# Designing a minibinder against the mitomycin resistance protein McrB

A tryptophan, the second of an adjacent pair, was the landmark of this site on McrB, a mitomycin resistance protein from Pseudomonadota. Nearby lay a hydrophobic patch bordered by charged residues, and facing both was a helical minibinder of 94 residues. Every structure and outcome here came from computer prediction, and none from the bench.

Target: MMPEDSPQQGETGQQRAAGKPAAPDGHGGLASLRNIGKAALADFAVLEIQTIGQLAGQDADHLYLTLCQKTRQRHDPCVHDVFAAAIHQARTGEARNWWCFTPQRKARQQDGSFPVYSPGL

Starting binder: MTFEEFRELLEDAIDNGEDYRIVKSLLRIFVEENGLSEKVLRMVNRILDRAESSGYDNPSDYYLDGIFQILEDALETGDEEEAEREFEEVLDNI

A model of the two together, with the target as the first chain:
């Protein structure tokens, strides 16, 4: 835990708040995110994402493609929408239902900008 | 049974490759035990049918998580009309 530190002896001498949340819950807080259940936690483990802080730095396209590559399967595009919602919440604190991100993803599928994975067999 | 225990039953059924009719039967029992409407059950079943027909690997778990979130909110608040509105949004978007 990082104090919001002030070099003054600390009454309210507000510091830089360089710290992270002090109480991770064994999933780095990921289980507290909206839309995030057992399947998403397992996928974050595959992706080596352990904390909300790490997730905030991610890109949904990259996570989705990496998951498909590591598991050698083409996942339902809703997985991308779940990742997009989780990243949004990690960055802003705003919890949104993942299907709120679906229309913009479908638009990207229509214009060819959505990442596509074809598993090899 | 608790909401979490019920979720685990459904996830185990899916993981074991159980017929989707078994998943729907478990959801019917849950909806009825908690006094939720037949409209809610029909909307949940439509979402699951859409997820089943998608042809993608592992789609049911993510849809189940969304369904459980809406159902849990409805049970906590008593606002089944909001749950219906949220399920309609899911169906419109997926």
């Amino acid at each position: 835990m990082m104090p919001e530190d002030s070099p003054q002896q600390g009454e309210t001498g507000q510091q830089r708040a360089a710290g992270k949340p002090a109480a991770p819950d064994g999933h780095g807080g990921l289980a507290s995110l909206r839309n995030i259940g057992k399947a998403a936690l397992a996928d974050f483990a595959v992706l080596e994402i352990q904390t909300i802080g790490q997730l905030a730095g991610q890109d949904a396209d990259h996570l989705y493609l990496t998951l498909c590559q590591k598991t050698r399967q083409r996942h339902d595009p809703c997985v991308h929408d779940v990742f997009a919602a989780a990243i949004h919440q990690a960055r802003t604190g705003e919890a949104r239902n993942w299907w709120c991100f679906t229309p913009q993803r479908k638009a990207r599928q229509q214009d060819g900008s959505f990442p596509v994975y074809s598993p090899g067999l | 049974m608790t909401f979490e225990e019920f979720r685990e039953l459904l996830e185990d059924a899916i993981d074991n490759g159980e017929d989707y009719r078994i998943v729907k039967s478990l959801l019917r029992i849950f909806v009825e035990e908690n006094g939720l409407s037949e409209k809610v059950l029909r909307m949940v079943n439509r979402i699951l049918d859409r997820a089943e027909s998608s042809g993608y690997d592992n789609p049911s778990d993510y849809y189940l998580d969304g369904i459980f979130q809406i159902l849990e909110d409805a049970l906590e608040t008593g606002d089944e009309e909001e749950a219906e509105r949220e399920f309609e949004e899911v169906l419109d978007n997926i």

Each variant was compared with the parent sequence, meaning the best design up to that point. Replacements were always in the binder.

## The central helix and the periphery

Lysine in place of Arg7, with tyrosine in place of Arg50, was predicted to enhance affinity. Neither position touched the target steadily before or after, and the binder's Ile94 lost its packing on target Trp98. The contacts did not explain the gain, and neither replacement could be credited alone. Both entered the parent sequence.

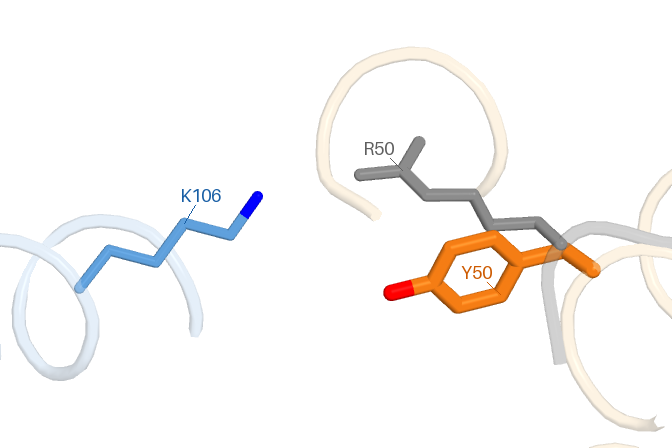
Tyrosine in place of Arg50 near target Lys106, with the old side chain gray, the new one orange and the target's residues blue. In every panel, a dashed line is a polar contact in that particular model; some don't hold up in repeat predictions, and the text doesn't count them.

The variant with aspartate in place of Tyr63 was expected to bind far less avidly than the parent sequence. The tyrosine, on the central fourth helix, had rested against target Cys78 and Trp98, whereas the variant could not be placed reliably on the target. A small charged group was probably a poor substitute for a ring on this nonpolar surface.

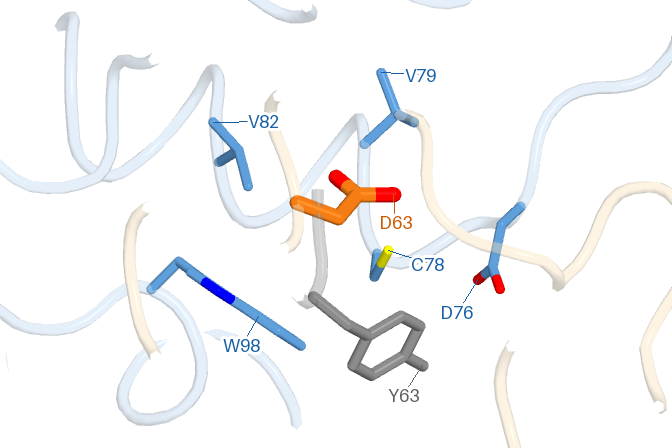
Aspartate in place of Tyr63, laid onto the earlier pose beside target Asp76, Cys78 and Trp98.

All told, glutamate in place of Ser25 made no real difference to predicted binding. Neither side chain reached the target from this spot on the second helix, so the parent sequence stood.

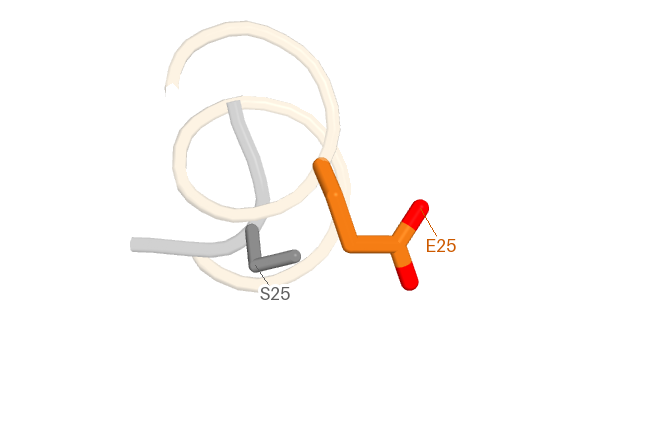
Glutamate in place of Ser25, with no target residue close enough to draw.

## The C-terminal end

With leucine in place of Ile94, the modelled binder behaved much like the parent sequence. Both terminal residues hydrogen-bonded to target Lys106 through their backbone, which presumably left the side chain's branching unimportant. Isoleucine stayed.

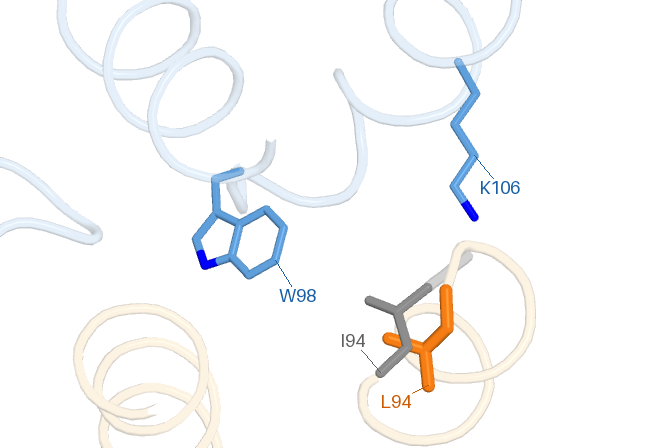
Leucine in place of Ile94, near target Trp98 and Lys106.

Proline in place of Val90, with threonine in place of Ile94, reduced predicted affinity. The binder shifted, position 90 left target Trp99, the landmark tryptophan, and position 94 let go of target Lys106. Proline lacks a backbone NH and may have disturbed the fifth helix, although its effect was not separated from the threonine's.

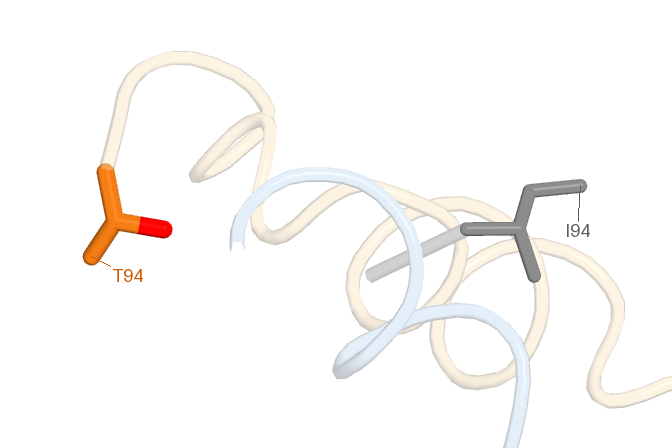
Threonine in place of Ile94, with the old binder laid onto the new pose and no target residue close enough to draw.

## Around the target's His75 and Lys38

The variant with aspartate in place of Pro59 was predicted to bind far more avidly, and it became the parent sequence. Proline, near the start of the fourth helix, had only leaned on target Asp76. Aspartate hydrogen-bonded to the target's His75 and Asp76 backbone, and packed against both residues and Val79.

The binder also resettled, with its Tyr50 hydrogen-bonding to target Asp76 and its Asn58 to the backbone of target Ala39, while its Tyr56 withdrew. These polar pairings apparently outweighed the cost of bringing a negative charge close to target Asp43.

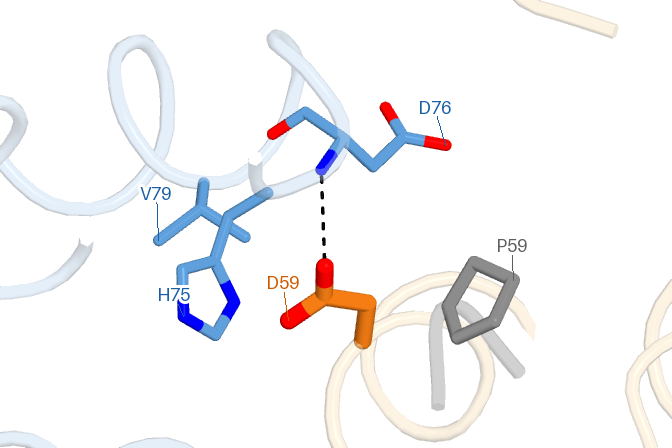
Aspartate in place of Pro59, beside target His75, Asp76 and Val79.

On balance, tyrosine in place of Glu11 weakened predicted binding. The glutamate on the first helix no longer had a steady partner, and the ring gained packing against target Lys38. However, the binder's Tyr62 and Glu86 lost hydrogen bonds to target Ala40 and Trp99, respectively. A contact at the rim seemed to have come at the center's expense.

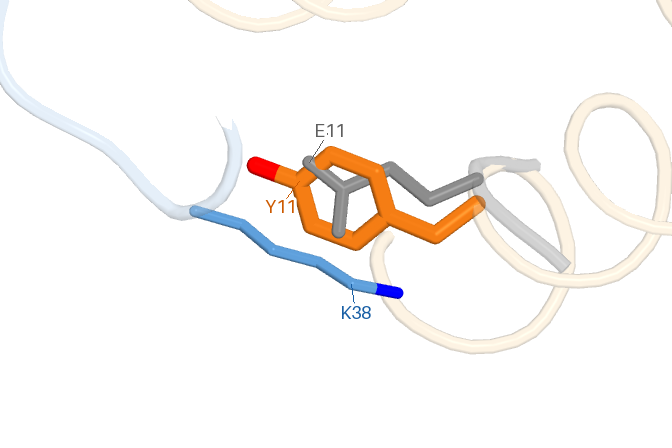
Tyrosine in place of Glu11 beside target Lys38, with the old binder laid onto the new pose.

Serine in place of Asp59, with histidine in place of Tyr63, gave a poorer binder in the prediction. Histidine preserved the tyrosine's hydrogen bond to target Asp76 and its packing on Cys78 and Trp98. Serine bonded to target Asp76 but missed His75 and Val79, and the shifted binder's Asn58 left target Ala39. That made serine the likelier cause, though the pairing left this unresolved.

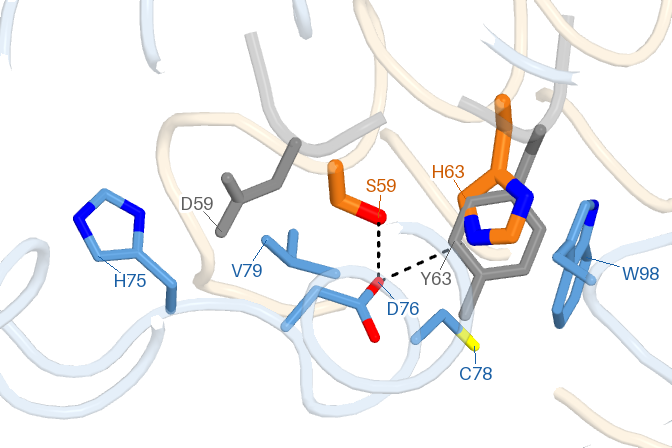
Serine in place of Asp59 and histidine in place of Tyr63, near target His75, Asp76, Cys78 and Trp98.

## The tryptophan pair and the flanking contacts

Aspartate in place of Tyr56, with alanine in place of Val90, was computed to be affinity-neutral. In the loop before the central helix, Asp56 found a hydrogen bond to target Gln73 where tyrosine had held no steady contact. Alanine still touched target Trp99, as valine had. The pose moved, with binder Ser54 taking over from Tyr50 at target Asp76, and the parent sequence was kept.

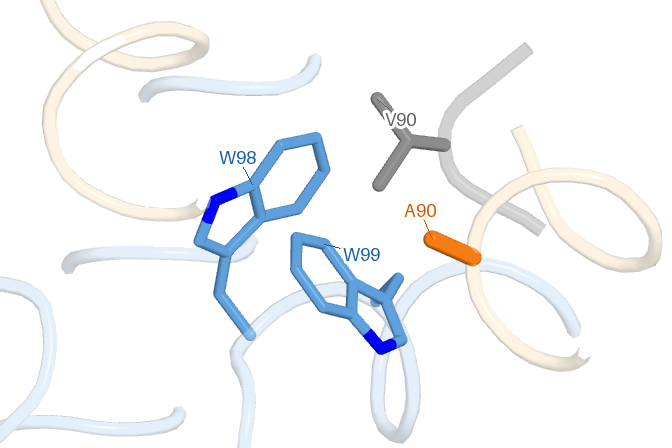
Alanine in place of Val90, beside target Trp98 and Trp99.

The variant with aspartate in place of Glu86 and alanine in place of Val90 was expected to bind much less avidly. Glutamate, on the fifth helix, had both hydrogen-bonded to and packed on target Trp99, but the shorter aspartate only grazed it. Ala90 stayed in contact, while the binder moved and lost its Asp15 salt bridge to target Lys38. Either shortening could have loosened the fit.

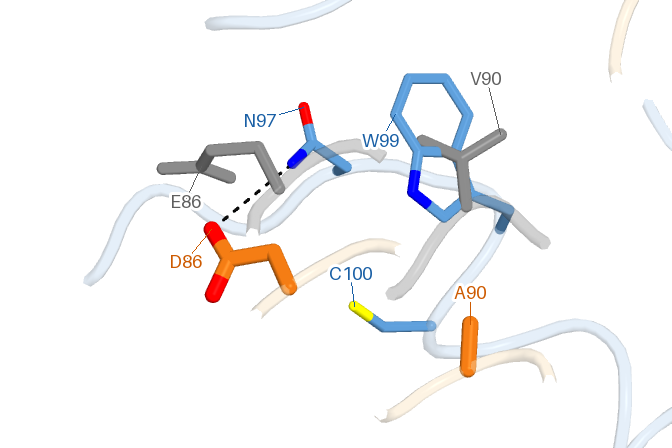
Aspartate in place of Glu86 and alanine in place of Val90 near target Asn97, Trp99 and Cys100, with the old binder laid onto the new pose.

Overall, alanine in place of Asn93 left predicted binding about the same. Asparagine's hydrogen bonds to target Thr102 and Arg105 disappeared, while alanine packed on Trp98 and Thr102. Bonds near the binder's end may have added little because water could satisfy the same groups. Asparagine was retained.

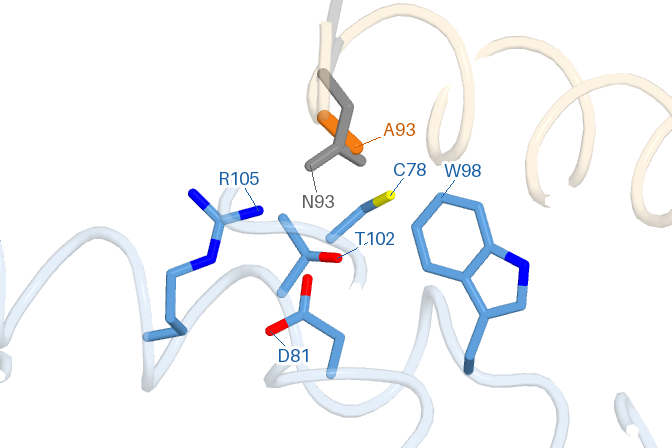
Alanine in place of Asn93, near target Trp98, Thr102 and Arg105.

With alanine in place of both Asp59 and Asn93, the design behaved as a severely compromised binder in the model. Ala93 touched target Thr102 and Lys106. Ala59 kept only packing on target Asp76, and binder Tyr50 and Asn58 lost their hydrogen bonds to target Asp76 and Ala39. Since Ala93 alone had been tolerated, the drop pointed to the missing carboxylate at position 59.

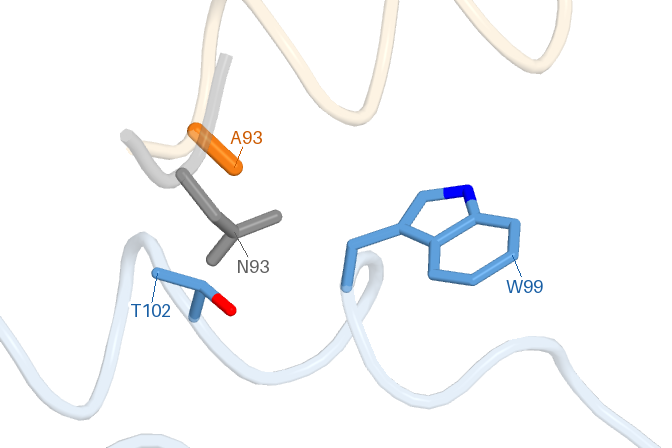
Alanine in place of Asn93 near target Trp99 and Thr102, with the old binder laid onto the new pose.

Lysine in place of Glu86 sharply reduced predicted affinity. The lysine merely brushed target Asn97 and Trp99. Tryptophan's ring NH donates a hydrogen bond, which glutamate can accept and a charged lysine cannot. Together with the aspartate variant, this suggested a need for both an acceptor and enough reach.

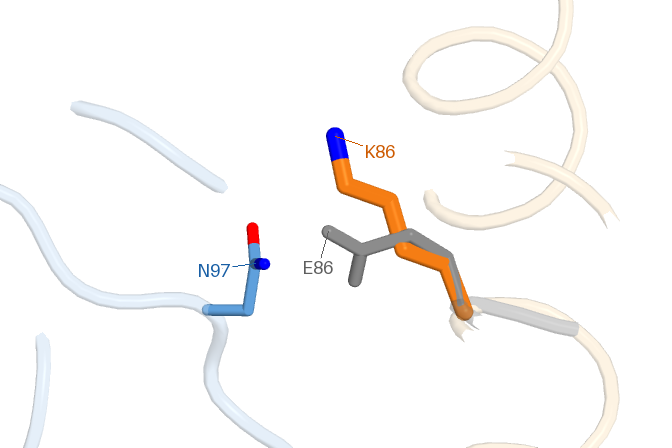
Lysine in place of Glu86 near target Asn97, with the old binder laid onto the new pose.

The variant carrying only alanine in place of Val90 was predicted to bind far less avidly. Alanine still met target Trp99, but the pose changed, and binder Asp15, Tyr50 and Asn58 lost polar links to the target. Valine's bulk probably helped set the binder's position against the ring. The earlier neutral pairing therefore suggested that Asp56 had compensated for the alanine.

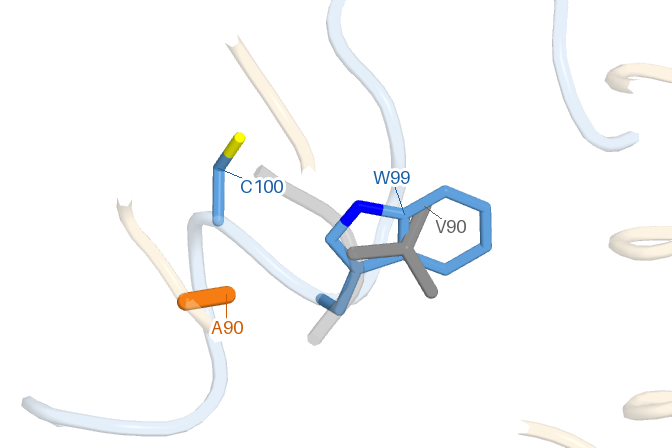
Alanine in place of Val90 near target Trp99 and Cys100, with the old binder laid onto the new pose.

All told, tryptophan in place of Gln69 neither strengthened nor weakened predicted binding appreciably. Glutamine, on the central helix, had touched target Arg34 and Trp99, whereas the larger ring touched only Arg34. There appeared to be room for bulk but no reward for it, and glutamine stayed.

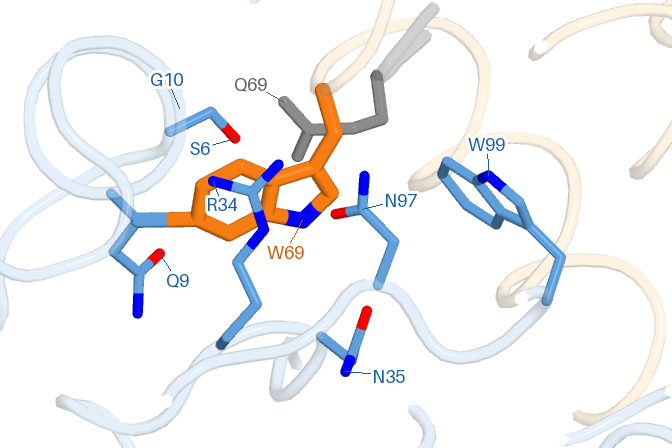
Tryptophan in place of Gln69, near target Arg34, Asn35 and Trp99.

Aspartate in place of Glu86, with glutamine in place of Val90, yielded a weaker modelled binder. Glutamine reached beyond target Trp99 to Cys100 and Pro103, but aspartate again lost the hydrogen bond to Trp99, and the pose shifted. The drop was smaller than with Asp86 and Ala90, perhaps because glutamine filled more space.

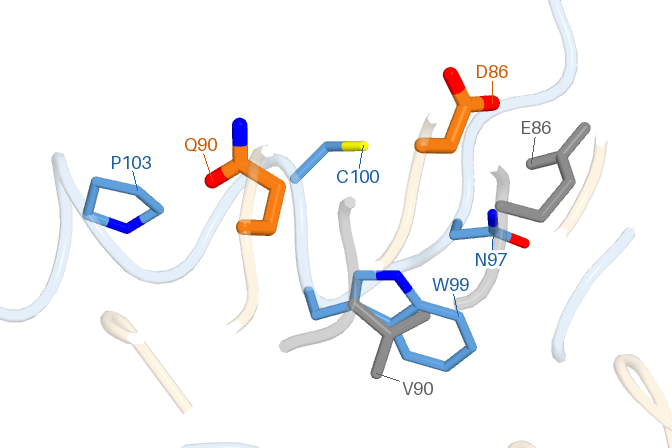
Aspartate in place of Glu86 and glutamine in place of Val90 near target Trp99, Cys100 and Pro103, with the old binder laid onto the new pose.

Lysine in place of Glu89 was an affinity-reducing change in the prediction. Both side chains lay against target Trp99, so local packing did not account for it. Farther away, binder Asn58 lost its hold on target Ala39 and Asp43, hinting that the charge reversal had altered how the binder sat.

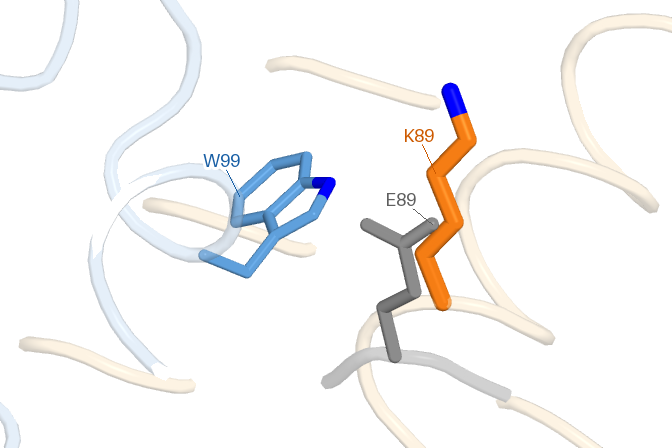
Lysine in place of Glu89, beside target Trp99.

## The patch around the target's Ala39 and Asp43

The variant with leucine in place of Tyr50 and aspartate in place of Asn58 was expected to bind much less avidly. Leucine had no hydroxyl to offer target Asp76 and made no steady contact. Asparagine had bonded to the target's Ala39 backbone and Asp43, but aspartate, unable to donate hydrogen bonds and probably repelled by Asp43, paired with target Gln73 in a shifted pose. Either loss could have driven the result.

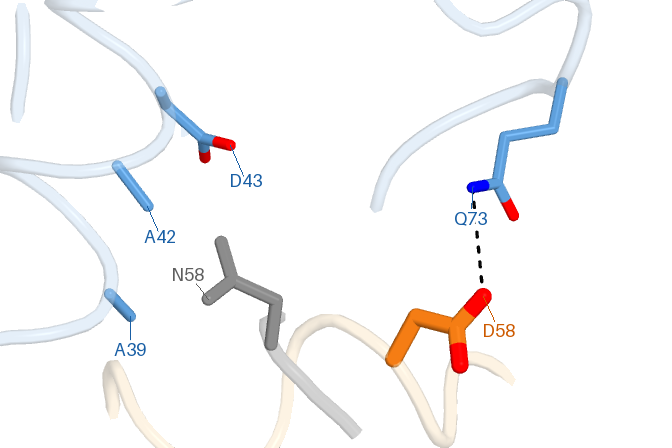
Aspartate in place of Asn58, near target Ala39, Asp43 and Gln73.

Finally, methionine in place of Tyr62 greatly weakened predicted binding. Methionine still covered the target's Ala39, Ala40, Val79 and Val82, and added Cys78. It could not reproduce tyrosine's hydrogen bonds to target Asp43 and the backbone of Ala39 and Ala40, and the binder moved. Hydrophobic contact alone was apparently insufficient here.

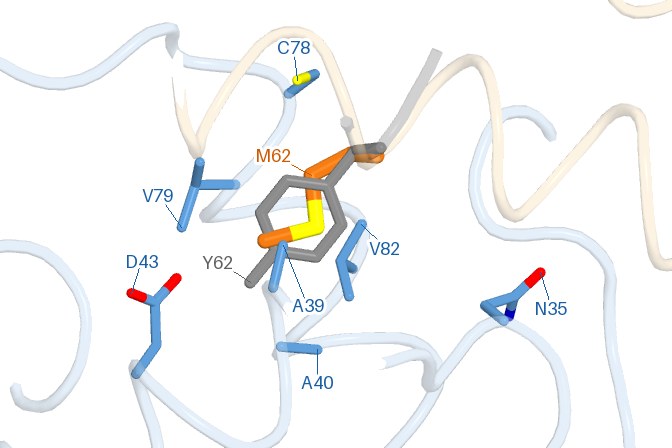
Methionine in place of Tyr62, among target Ala39, Ala40, Asp43, Val79 and Val82.

## The whole interface

The best design carried lysine in place of Arg7, tyrosine in place of Arg50 and aspartate in place of Pro59. It was predicted to bind far better than the starting binder, and its interface was modelled with confidence.

Final binder: MTFEEFKELLEDAIDNGEDYRIVKSLLRIFVEENGLSEKVLRMVNRILDYAESSGYDNDSDYYLDGIFQILEDALETGDEEEAEREFEEVLDNI

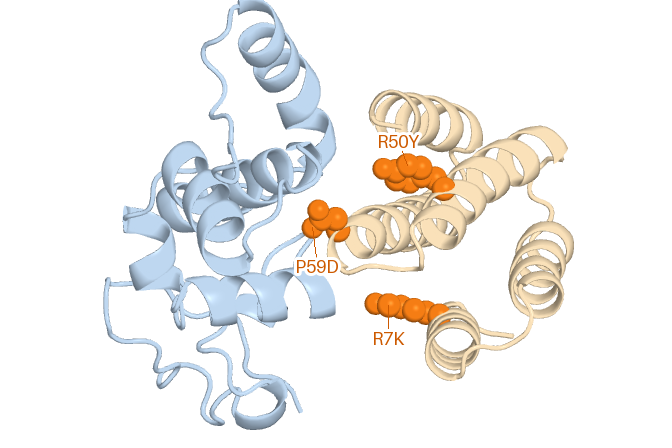
The final complex, with the target pale blue, the binder pale orange and side chains that differ from the start as orange spheres.

The predictions favored a central helix with binder Tyr62 providing both packing and hydrogen bonds, and a ring at position 63 against target Cys78 and Trp98. They favored aspartate at binder position 59 facing target His75, supported, less certainly, by the hydrogen-bond donors Asn58 and Tyr50. At target Trp99, they preferred a long acceptor at binder position 86, valine at 90 and glutamate at 89.

Binder positions 25, 69, 93 and 94 each tolerated a replacement without predicted gain. The predictions argued against aspartate at 63, methionine at 62, tyrosine at 11, lysine at 86 or 89, and shrinking 59 or 90 without compensation. Above all, they favored side chains that preserved the binder's placement across both the His75 loop and Trp99 of the target.